The starting design is a 72-residue minibinder that lays its β-strands across an HTH LytTR-type domain-containing protein from Bacteroidota.

Target sequence: MLSINDPNFKNQADLMNIFYLHKESHQTWIVFFDNENNSQQCVSIPDSLNDWERQLPEFWRINESYLINPAIIYRFYPAEMPHFPLPLVELISGRVLAVSRKKTKAILQKWNRVQKSLIS

Starting binder sequence: QNKKFVPVISEQLNSGVGTEDEADDIKHLELVRKEEEYDKDGKVTKIKLYLSVEDKDGNEYDYYNTYEYKEQ

Here is the predicted structure of the unmutated complex.
């Protein structure tokens, strides 16, 4: 169970301030916007990405290292056209991350649903 | 103006769907440069990504991916 006592994530609206979570050096990190300090922050947390993935069903697990708030995804690049053969997501920051082969089908389905909803 | 990039990784990444280590084969991926072309209406028609990739064994590769968007 995720820690409800974390002062940065007291309610559901606080969870939507999360940009992404990532695993690095055997730790889970949260990158989020801290409204109290009006700044981006990065903190290490005790729960795994798998635990957070279950608590954040609207976030996208694109590989074993990243759990992304889809609101910060600017563009999706399919694998079929590029010489780099994994799909890529481009974040609004300009950062580009690879989608693992294991996650490709699920991410493509989610992306297509979001794009169809926005266009119509 | 653009550096010549040679495709390198297609065979290593075509080994199968859903293996746990596919994303872990990439230690670092960096977007070095992005170029975009637009039509007269401001819609993107072509995107070129210049990628620098380091795999888990420390090998470094450059990719020049081109994506074309065609009017439907």
């Amino acid at each position: 169970m995720l820690s409800i006592n974390d002062p940065n994530f007291k309610n559901q609206a606080d969870l939507m301030n999360i940009f992404y979570l990532h695993k690095e050096s055997h730790q889970t990190w949260i990158v989020f916007f801290d409204n109290e300090n009006n700044s981006q922050q990065c903190v290490s947390i005790p729960d795994s990405l798998n635990d957070w993935e279950r608590q954040l069903p609207e976030f996208w697990r694109i590989n074993e290292s990243y759990l992304i708030n889809p609101a910060i995804i600017y563009r999706f690049y399919p694998a079929e056209m590029p010489h780099f053969p994994l799909p890529l997501v481009e974040l609004i920051s300009g950062r580009v991350l690879a989608v693992s082969r294991k996650k490709t089908k699920a991410i493509l389905q989610k992306w297509n649903r979001v794009q169809k909803s926005l266009i119509s | 103006q653009n550096k010549k990039f040679v495709p390198v990784i297609s065979e290593q990444l075509n080994s199968g769907v859903g293996t746990e280590d596919e994303a872990d084969d990439i230690k670092h991926l960096e977007l070095v440069r992005k170029e975009e072309e637009y039509d007269k209406d401001g819609k993107v028609t072509k995107i070129k990504l210049y990628l620098s990739v380091e795999d888990k064994d420390g090998n470094e590769y450059d990719y020049y991916n081109t994506y074309e968007y065609k009017e439907q």

The binder's Leu29, Leu31, Ile47, Leu49, Leu51 and Tyr67 cover a largely hydrophobic surface that includes target Tyr77, Pro78, Phe84, Leu88 and Val96. Around it, binder Glu22, Lys34 and Glu36 form salt bridges with target Arg101, Glu90 and Arg75, respectively.

All structures here are models, and the effects on binding are estimates that no experiment has tested. Each variant is made from and compared with the template, meaning the best design so far.

## Variant 1

Binder Leu13 grazes target Arg101, and Gly16, also in a loop, has no lasting contact. What does Leu13Trp+Gly16Asp do?

Predicted binding is essentially unchanged, so the template stays. The binder shifts, but neither new side chain settles against the target, which may explain the indifference.

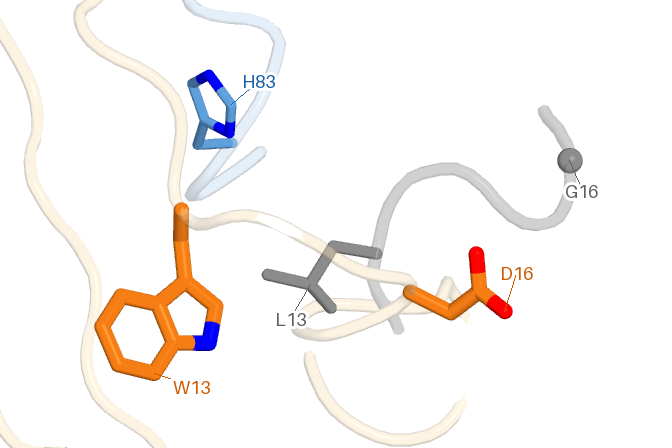
Leu13Trp+Gly16Asp near target His83, with the old binder overlaid on the new pose, old side chains gray, new ones orange and target residues blue. Each close-up shows one of several predicted models, with close polar atoms joined by dashes; the description keeps to bonds found in a majority of the models.

## Variant 2

How does Glu22Ile+Asn65Lys fare, given that binder Glu22 pairs with target Arg101, while Asn65 rests on target Phe84 and hydrogen-bonds to its backbone?

It is predicted to weaken binding. In a shifted pose, both new residues touch Phe84, and Lys65 forms a salt bridge with target Glu80. These gains apparently fail to repay the lost polar contacts, though neither substitution can be blamed alone.

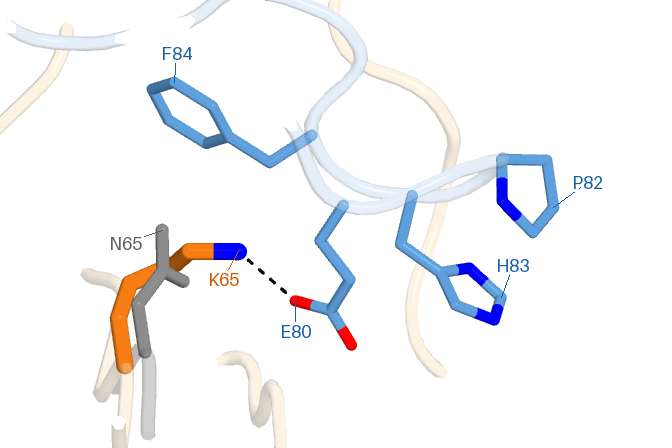
Asn65Lys with target Glu80, His83 and Phe84.

## Variant 3

Binder Tyr67, on the fourth strand, lies against target Tyr77 and Pro78, whereas loop residue Gly18 has no steady partner. What comes of Gly18Ser+Tyr67Glu?

The variant scores below the template. Ser18 stays unengaged, and Glu67 keeps Tyr77 but loses Pro78. The binder moves, breaking its Glu36 salt bridge and Asn65 hydrogen bond. A carboxylate is probably a poor replacement for a ring on this nonpolar patch, although Ser18 may contribute.

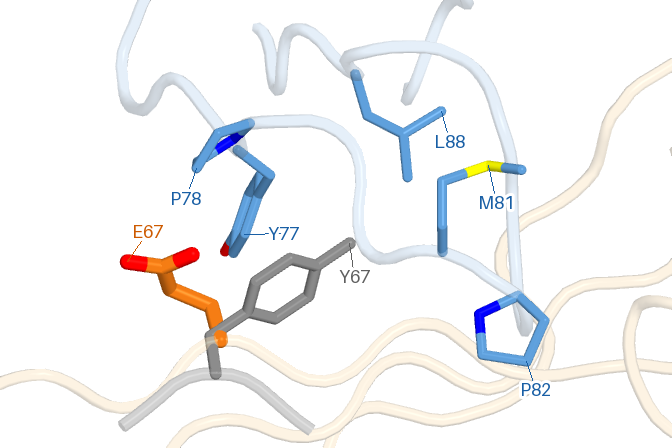
Tyr67Glu with target Tyr77, Pro78 and Leu88.

## Variant 4

What happens when Leu49Trp enlarges a third-strand residue that leans on target Tyr77?

The substitution is predicted to be severely damaging. Trp49 reaches target Leu88, Glu90 and Val96 as well as Tyr77, but the binder is displaced and its Asn65 loses the hydrogen bond to target Phe84. The indole seems too bulky for this spot, however much it touches.

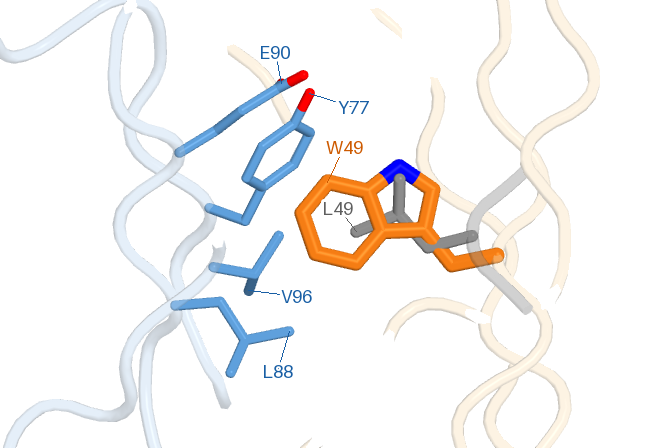
Leu49Trp among target Tyr77, Leu88, Glu90 and Val96.

## Variant 5

Phe5, on the binder's first strand, makes no stable contact with the target. What is the effect of Phe5Leu?

It is predicted to strengthen binding and becomes the template. Leu5 nestles against target Arg75, Tyr77 and Pro78. As the pose adjusts, binder Pro7 meets target Glu80 and binder Tyr69 hydrogen-bonds to Arg75, while some contacts with target Asn63, His83 and Phe84 lapse. The smaller side chain plausibly lets this part of the sheet seat better.

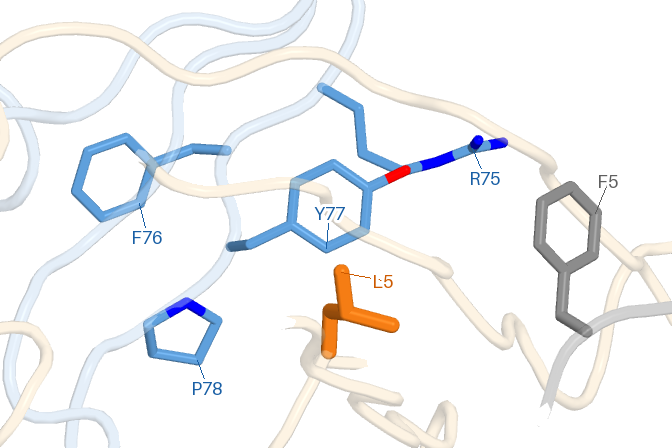
Phe5Leu beside target Arg75, Tyr77 and Pro78, with the old binder overlaid on the new pose.

## Variant 6

On the second strand, binder Lys34 pairs with target Glu90 but also sits near the positive charge of target Arg75. How does Lys34Gln change the balance?

The result is expected to be a weaker binder. Gln34 only brushes target Arg75, Tyr77 and Glu90, and binder Leu5 parts from Arg75. The salt bridge appears to be worth more than relief from the repulsion.

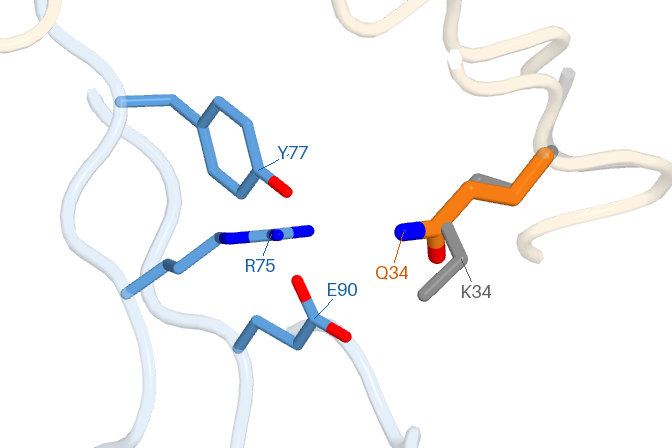
Lys34Gln with target Arg75, Tyr77 and Glu90.

## Variant 7

What if Tyr67Arg alone replaces the binder ring that covers target Tyr77 and Pro78?

This variant is predicted to bind far worse. Arg67 retains both neighbors and adds a hydrogen bond to the backbone of target Phe76, yet the pose changes and binder Leu5 comes away from target Arg75 and Tyr77. The ring may help hold an orientation that a flexible, charged chain cannot.

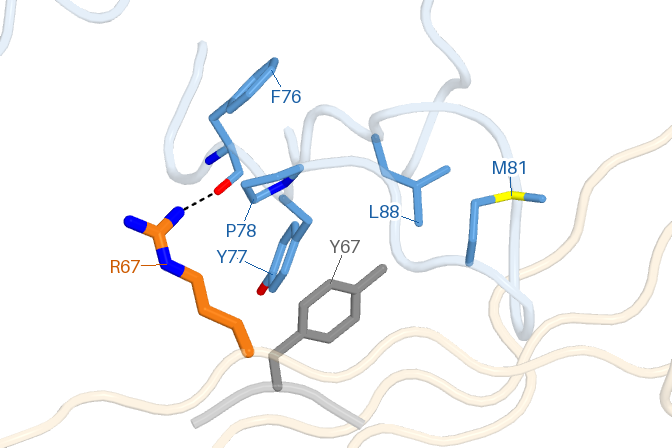
Tyr67Arg with target Phe76, Tyr77 and Pro78.

## Variant 8

Binder Glu20 lies in a loop without a regular partner, and Tyr67 meets target Tyr77 and Pro78. Where does Glu20Asp+Tyr67Asn rank?

It scores below the template. Asp20 skims target Lys102, Asn67 holds only Tyr77, and the repositioned binder gives up contacts made by its Leu5 and Pro7. Loss of the ring is the likelier cause, but the pair does not isolate it.

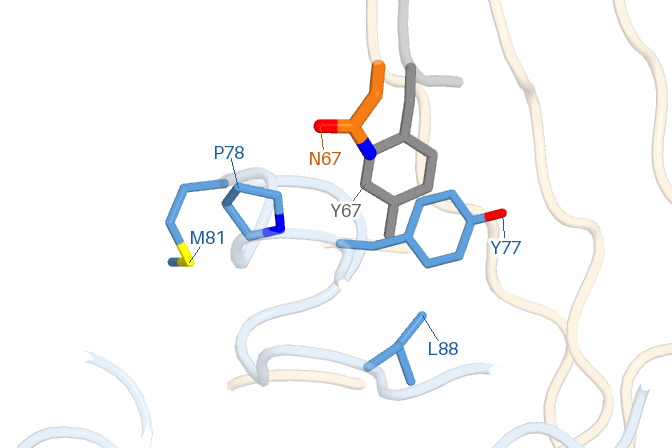
Tyr67Asn with target Tyr77, Pro78 and Leu88.

## Variant 9

What follows from Leu5Tyr+Ser10Phe, where binder Leu5 contacts target Arg75, Tyr77 and Pro78, and Ser10 just reaches target His83 and Phe84?

The pair is predicted to be damaging. Neither ring finds a steady contact in the altered pose, and binder Tyr69 loses its hydrogen bond to Arg75. Tyr5 resembles the starting phenylalanine, suggesting that rings fit less well there, though Phe10 could share responsibility.

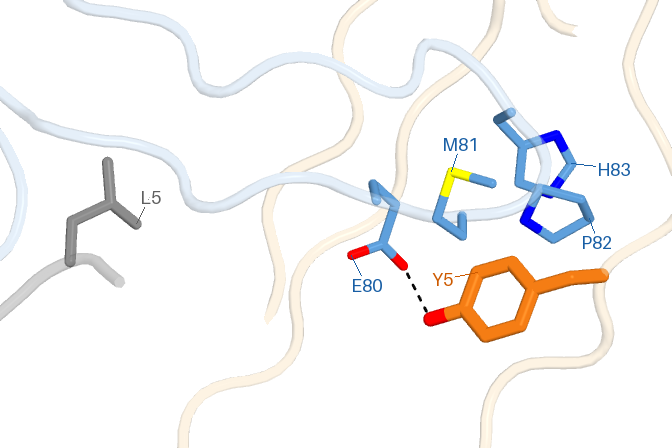
Leu5Tyr with target Glu80 through His83, the old binder overlaid on the new pose.

## Variant 10

Neither Ile9 on the binder's first strand nor Glu20 in its loop engages the target consistently. What does Ile9Ser+Glu20Ile bring?

The combination is predicted to be advantageous, and both substitutions enter the template. Ser9 lightly touches target Glu80, while Ile20 skirts target Phe84, Pro85 and Leu86. Binder Glu22 now lies against target Arg101 and hydrogen-bonds to its backbone. The benefit may come from a better-seated loop, but it cannot be assigned to either substitution.

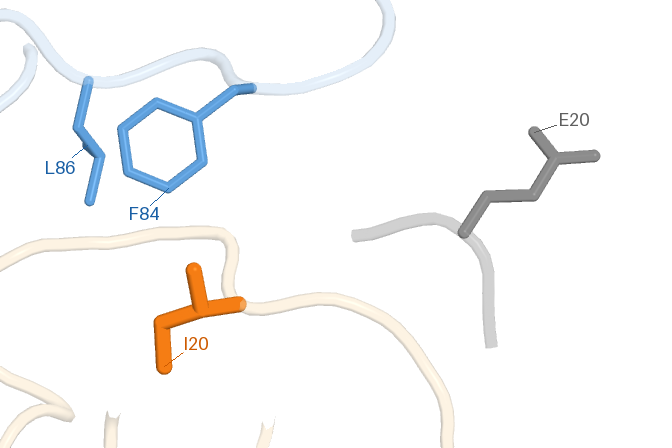
Glu20Ile near target Phe84 and Leu86, with the old binder overlaid on the new pose.

## Variant 11

Binder Lys4 has a glancing contact with target Asn112, and Tyr67 still covers target Tyr77 and Pro78. How does Lys4Tyr+Tyr67Trp compare?

It is predicted to be tolerated, without enough gain to be kept. Tyr4 has no stable partner. Trp67 preserves the old contacts, extends to target Phe84 and Leu88, and hydrogen-bonds to the Pro78 backbone, while binder Leu51 loses Phe84. This fits a preference for an aromatic ring at position 67.

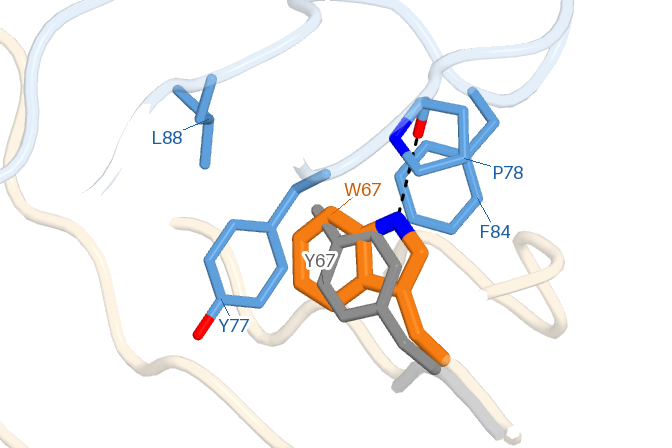
Tyr67Trp among target Tyr77, Pro78, Phe84 and Leu88.

## Variant 12

Binder Val6 grazes target Pro78, and loop residue Asp24 sits against target Glu64, hydrogen-bonding to its backbone despite their like charges. What does Val6Ala+Asp24Glu do?

Together they are predicted to weaken binding. Glu24 reproduces the aspartate's contacts, but Ala6 has none that last, and its neighbors Leu5 and Pro7 lose contacts with target Arg75, Tyr77 and Pro78. A loosened first strand could be the reason, whichever substitution causes it.

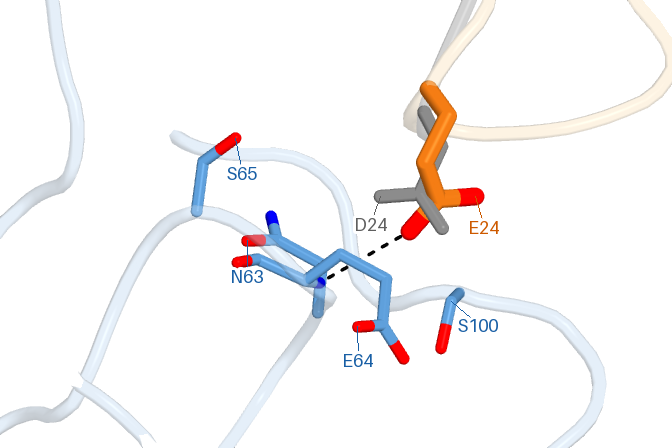
Asp24Glu with target Asn63, Glu64, Ser65 and Ser100.

## Variant 13

In this template, binder Asn65 touches target Phe84 without its earlier hydrogen bond. What is the effect of Asn65Val?

The variant scores about level with the template, which is retained. Val65 also meets Phe84, binder Ser10 gains a hydrogen bond to target Glu80, and binder Ala23 reaches target Val99. Simple packing by a compact side chain seems sufficient here.

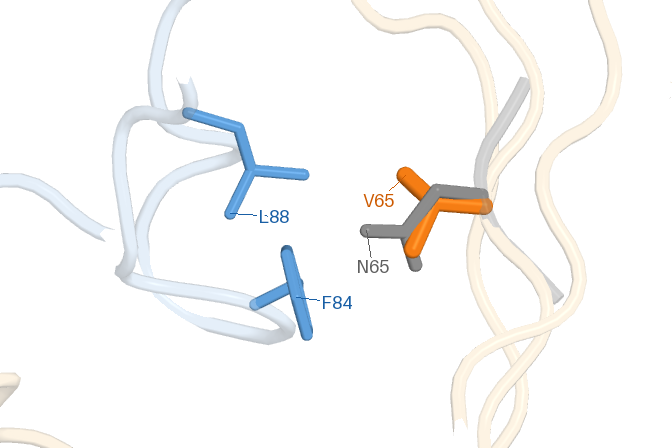
Asn65Val beside target Phe84 and Leu88.

## Variant 14

Binder Val6 and Ser9 make only faint contact with target Pro78 and Glu80, respectively. How does Val6Phe+Ser9Arg fare?

Predicted binding hardly moves, and neither substitution is carried forward. Binder Leu5 regains Pro78, but the larger side chains remain marginal, with no salt bridge from Arg9 to Glu80. Both positions probably lie too far toward the rim to profit from added size.

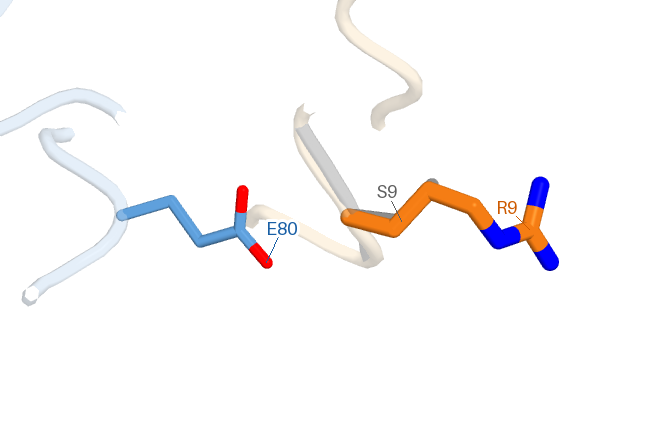
Ser9Arg near target Glu80.

## Variant 15

Binder Leu5 now rests on target Arg75 and Tyr77. What happens when Leu5Phe restores the starting residue in this setting?

The reversion is predicted to bind worse. This time Phe5 does contact both target residues, but the hydrogen bond from binder Tyr69 to Arg75 disappears, as it does in the Tyr5 variant. Leucine's advantage may lie in filling the site while leaving room for that bond.

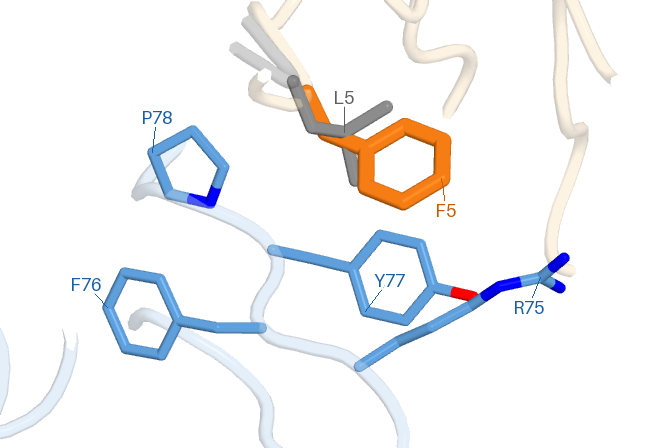
Leu5Phe with target Arg75, Tyr77 and Pro78.

## Variant 16

What comes of Glu36Ser+Tyr67Val, which replaces the binder's salt-bridge partner for target Arg75 and its ring over target Tyr77 and Pro78?

A much weaker binder is expected. Ser36 loses hold of the target, and although Val67 touches both old neighbors, the binder shifts and its Leu5 leaves Arg75 and Tyr77. The missing charge pair and the missing ring may both matter, in unknown proportions.

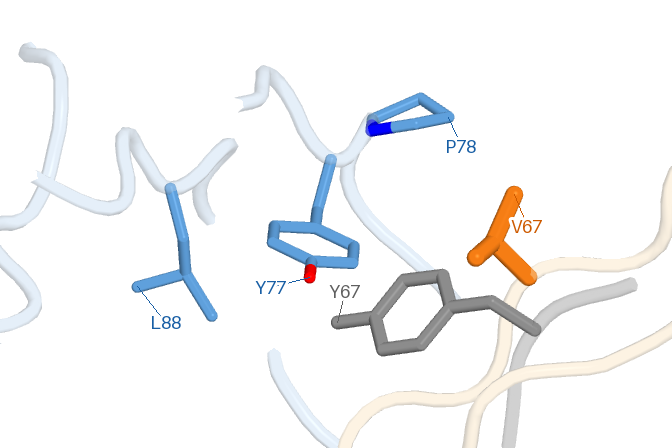
Tyr67Val with target Tyr77, Pro78 and Leu88.

## Variant 17

Binder Asp24 hydrogen-bonds to the backbone of target Glu64 while lying near its negative charge. Where does Asp24Thr rank?

It is predicted to be tolerated, and the template stays as it is. Thr24 makes no persistent contact and binder Glu22 loses contacts with target Ser100 and Arg101, but binder Ile26 and Val53 pick up target Leu86 and Phe84. These gains and the reduced repulsion perhaps offset the losses.

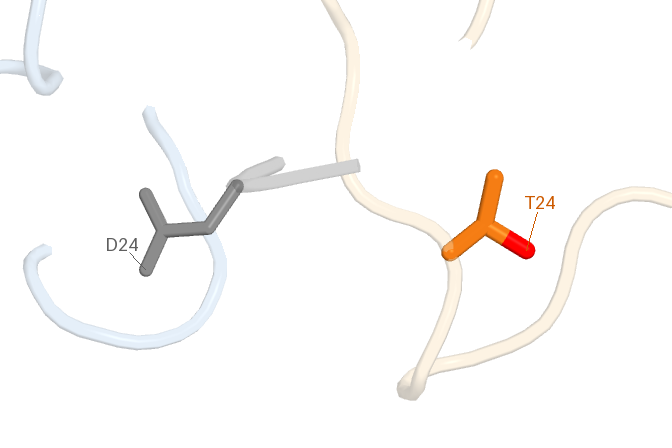
Asp24Thr, with the old binder overlaid on the new pose and no target residue close enough to draw.

## Variant 18

Binder Lys4 brushes target Asn112, and Tyr63, on the fourth strand, leans on target Phe84. What does Lys4Gln+Tyr63His do?

It scores below the template. Both new residues keep the same partners, so their own contacts do not explain the drop. Elsewhere, binder Leu29 gains target Leu97, but binder Ala23 leaves target Ala98 and binder Asp24 loses its hydrogen bond.

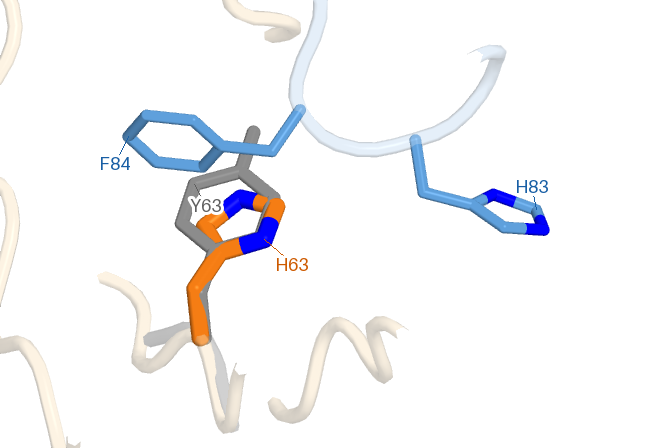
Tyr63His beside target His83 and Phe84.

## What does this target want from a binder?

The best design overall is variant 10, which carries Phe5Leu+Ile9Ser+Glu20Ile and is predicted to bind far better than the start, with a confidently modeled interface.

Final binder sequence: QNKKLVPVSSEQLNSGVGTIDEADDIKHLELVRKEEEYDKDGKVTKIKLYLSVEDKDGNEYDYYNTYEYKEQ

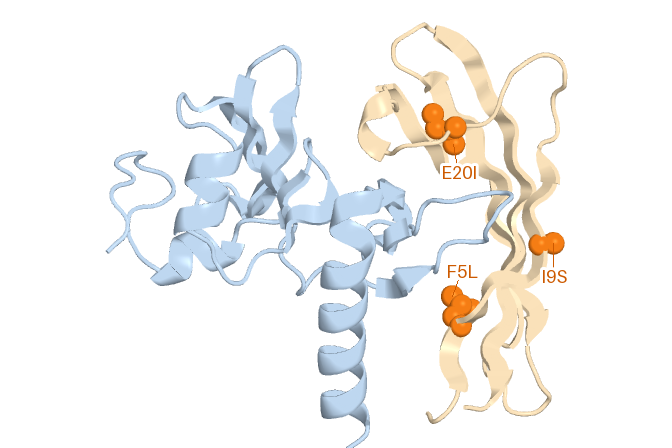
The final complex, with the target pale blue, the binder pale orange and side chains that differ from the start as orange spheres.

The predictions favor a well-fitted hydrophobic cluster around target Tyr77 and Pro78: leucine at binder positions 5 and 49, alongside Ile47, and tyrosine or tryptophan at 67. Binder Leu29 and Leu31 cover target Val96, while Leu51, Tyr63 and a compact asparagine or valine at 65 meet target Phe84.

At the edges, the favored design pairs binder Lys34 with target Glu90, and binder Glu36 and Tyr69 with target Arg75. Its acidic loop residues Asp21 and Glu22 engage target Arg101, and its Ser9 and Ile20 are favored as a pair despite little direct contact.

The models argue against rings at binder position 5, tryptophan at 49, nonaromatic residues at 67 and removal of the salt bridges, although several of these changes appear only alongside others. Extra contacts at one position are not enough: the predictions favor side chains that fit while letting the rest of the sheet stay seated.